Researcher: The target is an archaeal carboxylesterase: MRDPLVVEPSGEHDSSIIWMHGLGASAFDFYDMPRIIQRPGTRWIFPNAPVRPVTLNNGWKMPSWFDIRFLAESPEDRGRECPVEAEESSQIIRSLIQSEHEKGIPYDRIVLVGFSQGGAMSLYTGCRYPNRLGGMICLSGYLLFHDTHMGDSNDANRNTPILICHGNRDDMVPFWAAQESFHFLKEGGWPVDFEEYPIFHEISMSEIEKVGNFLSDILD

The starting binder is a nanobody: QVQLQESGGGLVQPGGSLRLSCAASGFTLDDYPISWVRQAPGEGREWVSDINVKGDLAFYADSVKGRFTIARDNVKNTLYLLMDSLKSDDTAVYYCARPLKKGSYGGPDSFHWGQGTQVTVSS

Modelled complex:
Amino acid sequence: MRDPLVVEPSGEHDSSIIWMHGLGASAFDFYDMPRIIQRPGTRWIFPNAPVRPVTLNNGWKMPSWFDIRFLAESPEDRGRECPVEAEESSQIIRSLIQSEHEKGIPYDRIVLVGFSQGGAMSLYTGCRYPNRLGGMICLSGYLLFHDTHMGDSNDANRNTPILICHGNRDDMVPFWAAQESFHFLKEGGWPVDFEEYPIFHEISMSEIEKVGNFLSDILD
Amino acid sequence: QVQLQESGGGLVQPGGSLRLSCAASGFTLDDYPISWVRQAPGEGREWVSDINVKGDLAFYADSVKGRFTIARDNVKNTLYLLMDSLKSDDTAVYYCARPLKKGSYGGPDSFHWGQGTQVTVSS
Repeated sequence: MRDPLVVEPSGEHDSSIIWMHGLGASAFDFYDMPRIIQRPGTRWIFPNAPVRPVTLNNGWKMPSWFDIRFLAESPEDRGRECPVEAEESSQIIRSLIQSEHEKGIPYDRIVLVGFSQGGAMSLYTGCRYPNRLGGMICLSGYLLFHDTHMGDSNDANRNTPILICHGNRDDMVPFWAAQESFHFLKEGGWPVDFEEYPIFHEISMSEIEKVGNFLSDILD
Repeated sequence: QVQLQESGGGLVQPGGSLRLSCAASGFTLDDYPISWVRQAPGEGREWVSDINVKGDLAFYADSVKGRFTIARDNVKNTLYLLMDSLKSDDTAVYYCARPLKKGSYGGPDSFHWGQGTQVTVSS
């Protein structure tokens, strides 16, 4: 397992962000976010996903939080994502949360953020975590395993703020998947906010500004 | 036009060393993190190493850690892979790869690829 990249706070450490990259990327992908969002007391952690064969990509070995077997073409598609690998990756993220807490950071000052597959891991891990987190942010991702989510969820995070941001022209994670994720969480009682942008599978500056505002709302 | 051209491959004995180069044109390396990826005969591609824009942080696959070193020279617009202690399992075509854009990694189509250079480790 590759060590995470860490950006140390410039001020007194009072919060932590764990930011998960997308399929085939690395910790480098969002390493510039601390300079853009600028939070002096925040420690930023960018973990690397395990390198594993990805079925969708003909078994090519690349950084991946979980295997994806095929592209979703409709809401009825099932069995695309590997639950065992998602849980293995969640254990990695949980160990990072615990490590930040051991440094003196309250759990509710720790925020999970992710893009694409990493966004899915933000929701998966955050909703199941047994201590109240500061928030979960899912960028161009989706909610994993709808059938088991309610049973696997932990009450500690039932009131934790969630932000979902998504391109309405996304050609990799279709917009309907984000809408389903939002409606599922909202109907399940989570305090979820949803923002769409006229972009593809990518991040805009307007979206980054929304993320920064959300972080300020929950941590300041 | 974006182009990546690998060179420096060849035949080498187990335990030997090679230095691969990747010359970039049509863009400047100092704007992009860059990767080495390899493809063994009959297998899918395998990520090997990547390096940040500045060139001071690098990651390696477990299979090559401690044996391979990635470097970049942004003045020469060139990426390097120094391979030491080569094994038969390192036999592959080696590609350099540059992401198309930030945040849009969906697999092989999310990268510009070079043509590759063959490395063969054989007694």

Where do they meet?

Modeller: Every structure and outcome here is computed, and none is measured. Numbering is sequential along each chain. The binder's CDR2 covers target F28, its framework meets target W60 and K61, and CDR3 reaches target D29, D32, H201 and E202.

Researcher: Binder S104, in CDR3, hydrogen-bonds to target H201's backbone. Does S104->R cost any binding?

Modeller: Yes, predicted binding falls, so the start remains the parent, our running best. No reliable pose emerges to explain why.

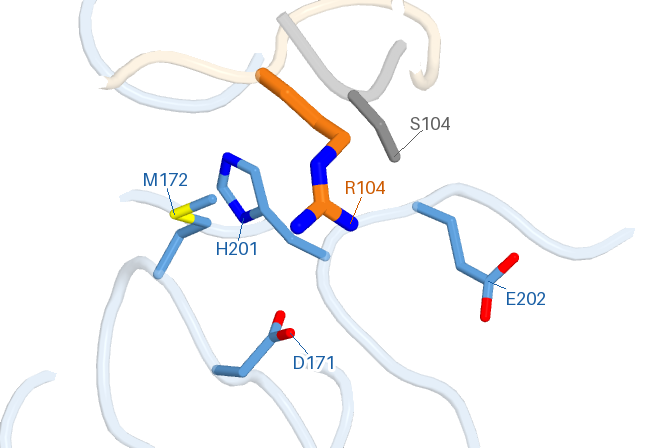
S104->R near target D171, H201 and E202, with the old side chain gray, the new orange and target residues blue. In every panel, a dashed line is a polar contact in that particular model; some don't hold up in repeat predictions, and the text doesn't count them.

Researcher: The backbone of binder G103 hydrogen-bonds to target D29. What's the outcome of G103->Y?

Modeller: A predicted improvement, making this the parent. Tyrosine lies against target F30, D32, M33 and I203 and hydrogen-bonds to D32. Covering that largely hydrophobic patch probably outweighs binder K102's lost hydrogen bond.

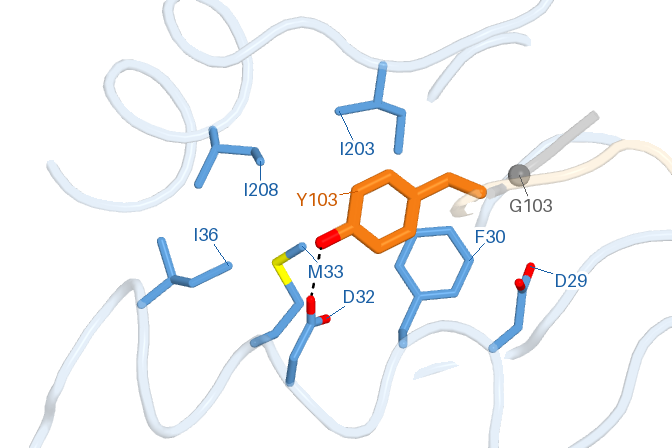
G103->Y among target F30, D32, M33 and I203.

Researcher: Binder Y105 now touches target M172 and H201. Does Y105->E leave affinity intact?

Modeller: Yes, predicted affinity is about level, and the parent stays. Glutamate hydrogen-bonds to target S116 and L23's backbone, perhaps offsetting the cost of burying a charge.

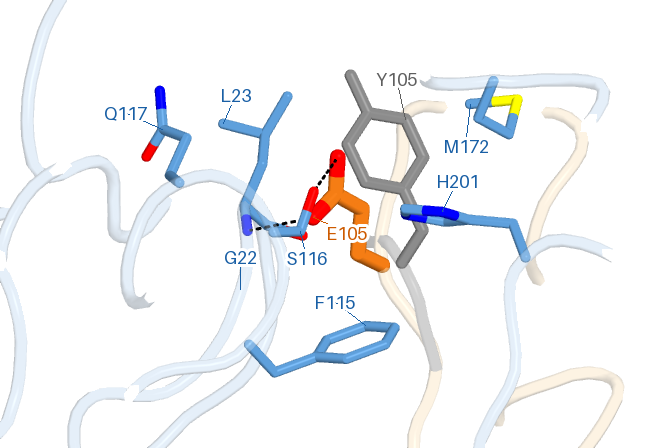
Y105->E near target L23, S116, M172 and H201.

Researcher: Binder N52 in CDR2 touches target F28, and P108 in CDR3 touches target N57 and W60. Do N52->S and P108->D cost anything?

Modeller: No, modelled binding holds, though neither change is kept. Serine still meets F28 and aspartate W60, which may suffice.

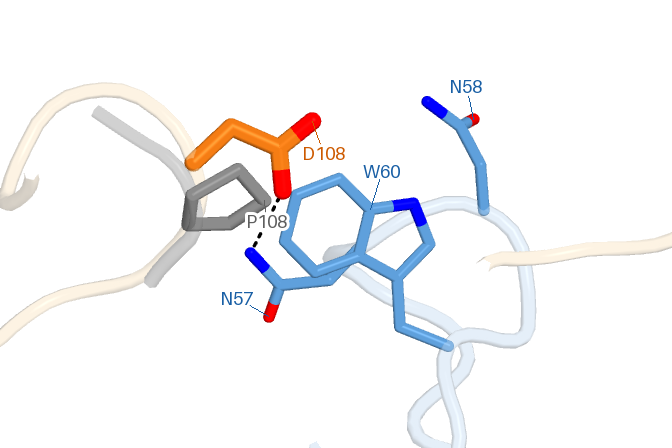
P108->D beside target N57 and W60.

Researcher: Binder N52 meets target F28, while Y103 covers the patch around target F30. What comes of N52->I with Y103->K?

Modeller: A large predicted reduction, without a dependable pose. Lysine may suit that hydrophobic patch poorly, but either change could be responsible.

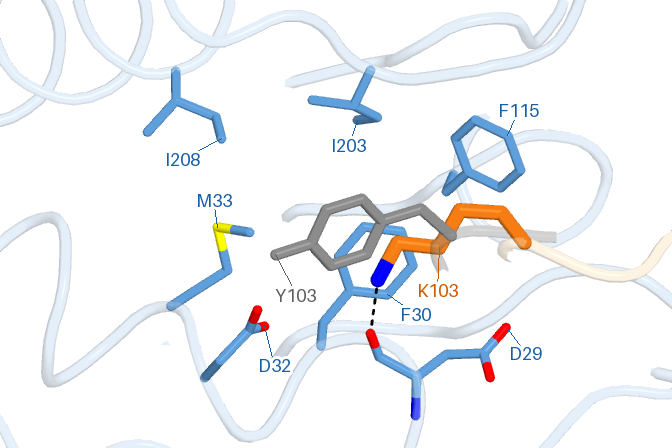
Y103->K near target F30, D32, M33 and I203.

Researcher: In CDR2, D50 hydrogen-bonds to target S26 and touches F28; binder L57 touches target L5 and F28. Does affinity survive D50->S with L57->F?

Modeller: No, predicted affinity drops. Phenylalanine keeps leucine's partners, while serine retains F28 but loses the S26 bond, a possible cause that this pair cannot isolate.

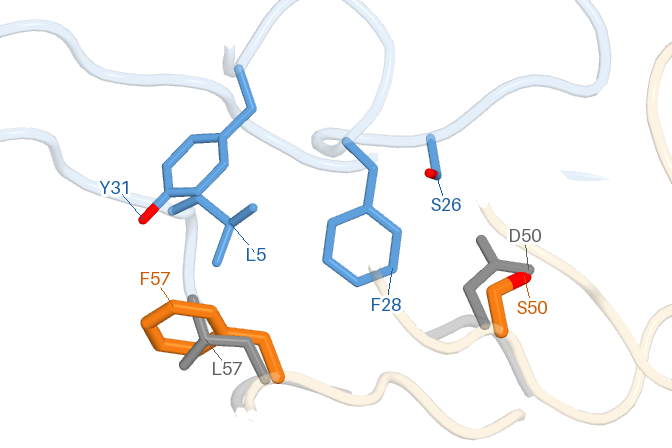
L57->F and D50->S near target L5, S26 and F28.

Researcher: Binder N52 rests against target F28. Does N52->W cost us binding?

Modeller: No, it gains predicted binding and becomes the parent. Tryptophan spans target F28 and Y31. The broader aromatic contact plausibly outweighs binder K102's lost salt bridge to target D32.

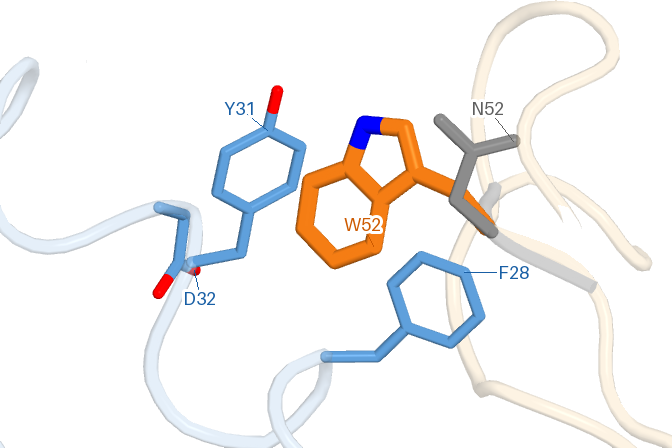
N52->W beside target F28, Y31 and D32.

Researcher: In CDR3, K101 forms a salt bridge with target E202, and S104 now grazes target F115 and H201. What's the outcome of K101->R with S104->R?

Modeller: A large predicted improvement, and both carry forward. R101 pairs with target D171 and hydrogen-bonds to H201's backbone. R104 pairs with target D29, touches A25 and hydrogen-bonds to S26. Binder K54 gains a salt bridge to target D32, though it also nears the positive R35, and binder Y103 releases target D32 and M33.

The arginines seem to suit these acidic partners. Yet S104->R alone hurt the starting design, so its value may depend on R101 or the aromatics added since.

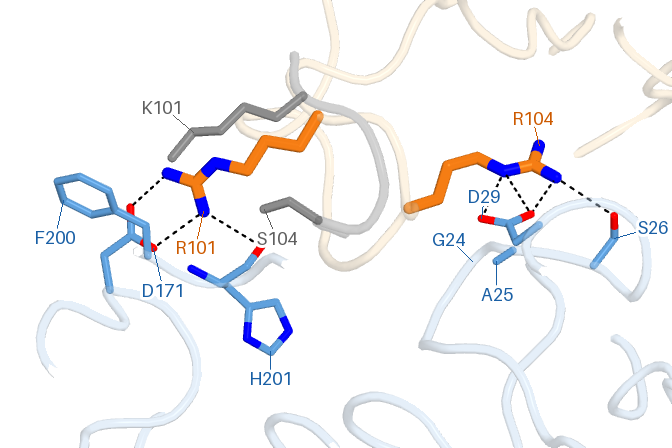
S104->R and K101->R near target S26, D29, D171 and H201, with the old binder laid onto the new pose.

Researcher: Binder F59, in CDR2, contacts target R2, L5, S26, A27, F28 and N48. Does F59->N leave affinity intact?

Modeller: No, computed affinity drops. Asparagine keeps R2 and F28 and hydrogen-bonds to N48, apparently too little to replace the ring's broad packing.

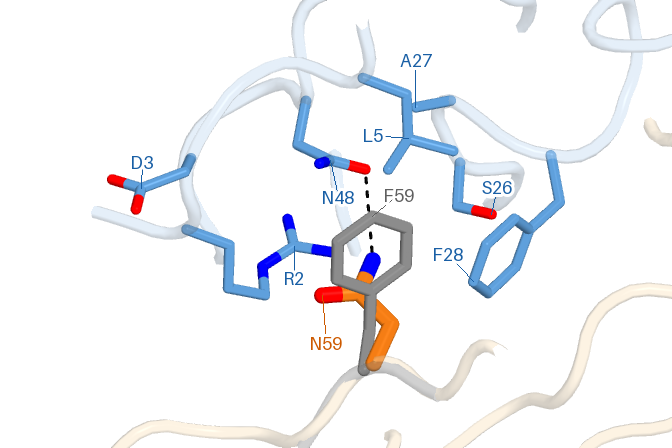
F59->N among target R2, L5, F28 and N48.

Researcher: Binder Y103 touches target D29, F30, F115 and I203; binder Y105 touches target L23, S116, M172 and H201. Is there a cost to Y103->H with Y105->V?

Modeller: Yes, a large predicted loss. Histidine hydrogen-bonds to D29 but loses I203, and valine loses L23 and S116. The smaller side chains probably fill this region less well.

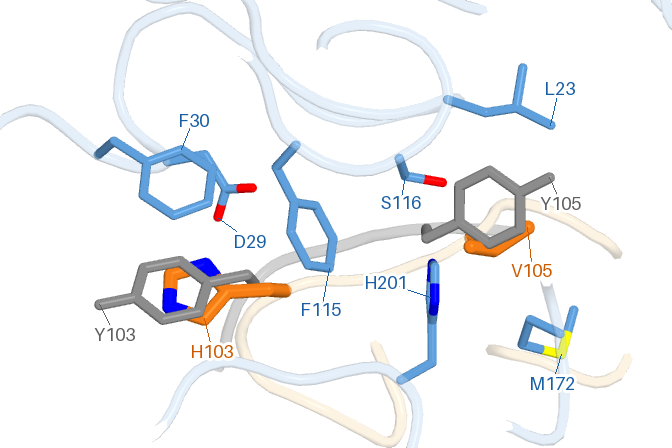
Y103->H and Y105->V near target L23, D29, F30 and M172.

Researcher: Binder D50 and R104 both hydrogen-bond to target S26, and R104 pairs with target D29. How do D50->T and R104->H fare together?

Modeller: Predicted binding falls steeply. With no trustworthy pose, disruption of that polar network is only a guess.

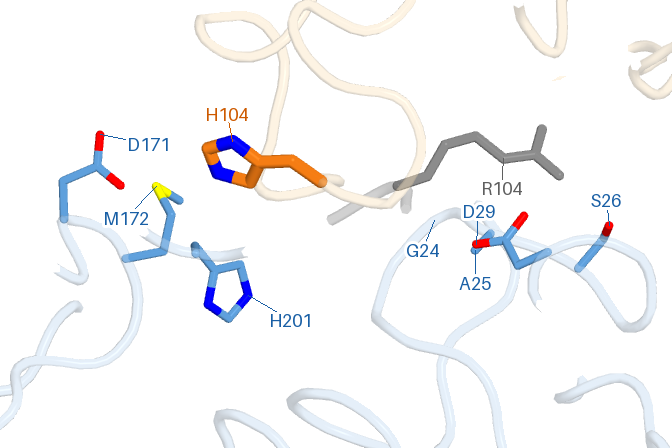
R104->H near target A25, S26 and D29.

Researcher: Binder W52 spans target F28 and Y31, while R104 engages target A25, S26 and D29. Is affinity preserved with W52->N and R104->F?

Modeller: No, modelled affinity drops sharply. Asparagine loses Y31, and phenylalanine merely brushes target F115, M172 and H201. Undoing the tryptophan gain and removing a salt bridge probably both contribute.

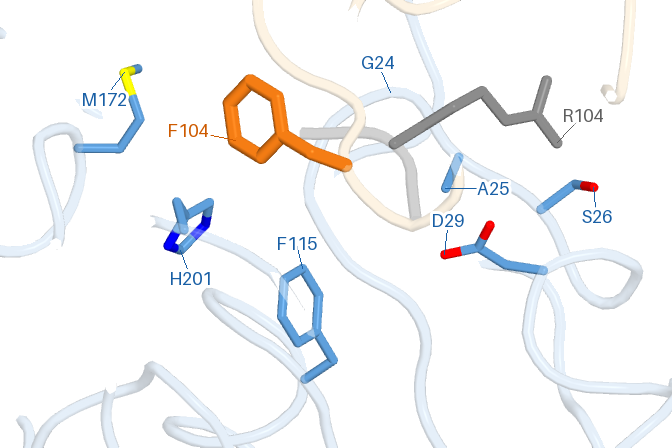
R104->F with target S26, D29, F115 and H201.

Researcher: Binder A58, in CDR2, hardly reaches target F28. Does A58->M cost anything?

Modeller: Yes, much predicted binding is lost. Methionine also just grazes F28, so local contacts don't explain it. Framework contacts from binder V37, R45 and E46 to target W60 and K61 are lost, suggesting that the binder shifts.

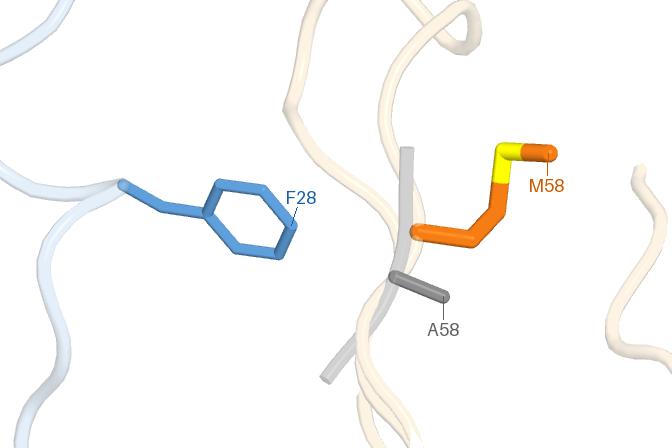
A58->M beside target F28.

Researcher: Binder G107, in CDR3, skims target N57 and W60. What's the outcome of G107->L?

Modeller: No meaningful predicted shift, so the parent stays. Leucine meets target L56, and binder G106's backbone bonds to target N57, apparently with little net benefit.

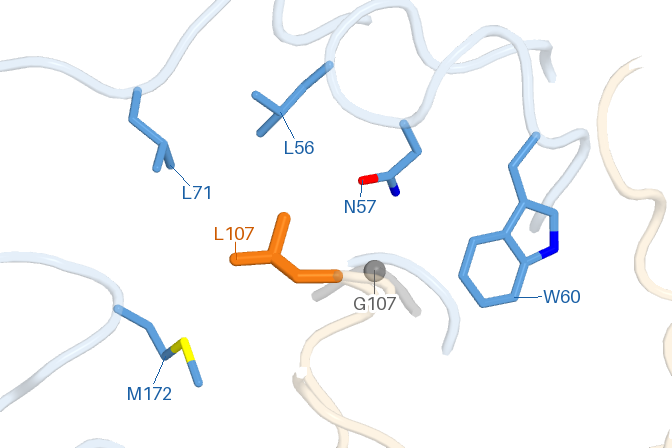
G107->L near target L56, N57 and W60.

Researcher: Binder W52 lies on target F28 and Y31, and G106 shares a backbone hydrogen bond with target L23. Do W52->L and G106->I leave affinity intact?

Modeller: No, predicted affinity falls greatly. Leucine keeps both partners, but isoleucine trades L23 for target N57 and M172, and binder D50 loses target S26. A branched residue may distort CDR3, though losing tryptophan could also matter.

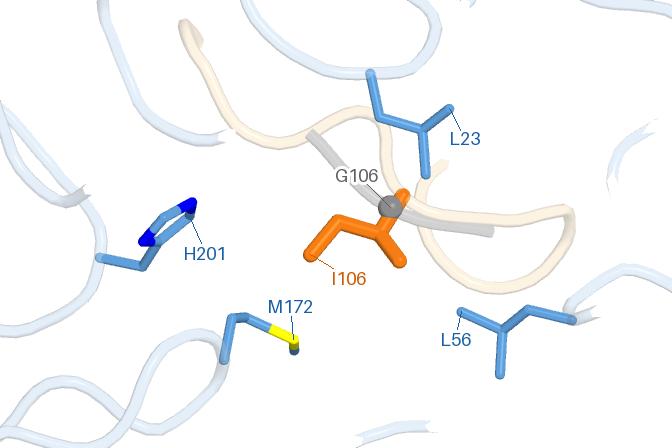
G106->I near target L23, L56 and M172.

Researcher: In CDR3, R101 engages target D171 and H201, and F111 rests on target W60. Do R101->Y and F111->V cost binding?

Modeller: Yes, this candidate is predicted to bind far more weakly. Tyrosine finds no stable partner and valine scarcely reaches W60. Binder R104 now pairs with D171, suggesting a loop rearrangement that fails to compensate.

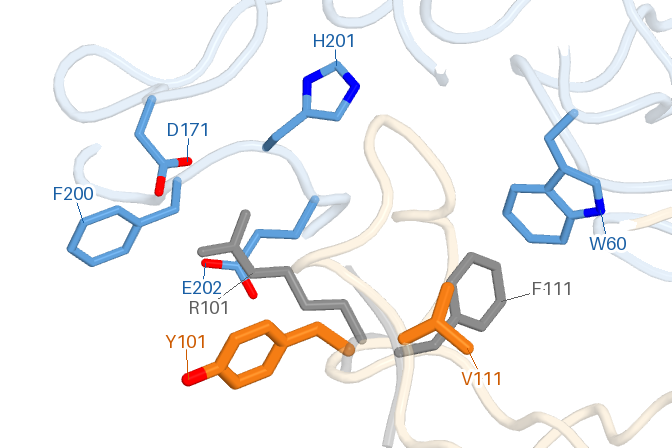
R101->Y and F111->V with target W60, D171 and H201.

Researcher: Binder L57 touches target F28 and Y31, and F59 covers the patch around target L5, F28 and N48. What results from L57->Y with F59->L?

Modeller: A predicted reduction. Y57 keeps the same partners, but L59 retains only F28. Lost ring packing would fit F59->N too, although the tyrosine may contribute.

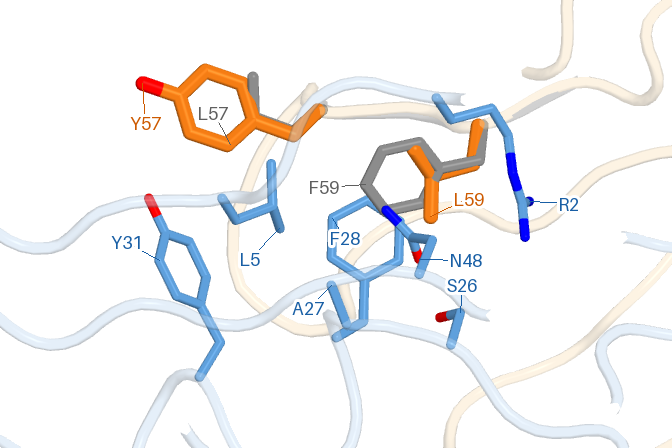
F59->L and L57->Y near target L5, F28, Y31 and N48.

Researcher: Which candidate is best overall?

Modeller: The one carrying N52->W, K101->R, G103->Y and S104->R, with a confidently modelled interface and far better predicted binding than the start: QVQLQESGGGLVQPGGSLRLSCAASGFTLDDYPISWVRQAPGEGREWVSDIWVKGDLAFYADSVKGRFTIARDNVKNTLYLLMDSLKSDDTAVYYCARPLRKYRYGGPDSFHWGQGTQVTVSS

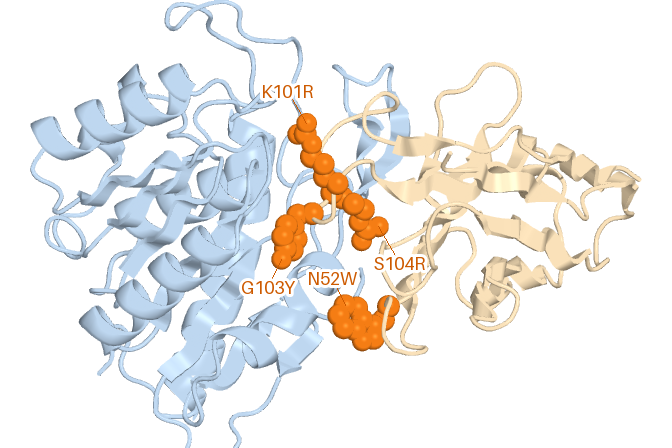
The whole complex, with the target pale blue, the binder pale orange and side chains differing from the start as orange spheres.

Researcher: What does this target want from a binder?

Modeller: The predictions favor aromatic coverage: binder W52 and F59 around target F28, and binder Y103 against target F30 and I203. They favor arginines together at binder 101 and 104, facing target D171 and D29. They also appear to favor preserving binder D50's bond to target S26, binder G106's bond to target L23, and the contacts of binder F111 and the framework around target W60 and K61.

Binder positions 105, 107 and 108 tolerate some substitutions without gain. The predictions argue against methionine at 58, removing the ring at 59, and adding R104 alone to the start. Replacing Y103 or either arginine also looks costly, though that evidence comes from paired changes.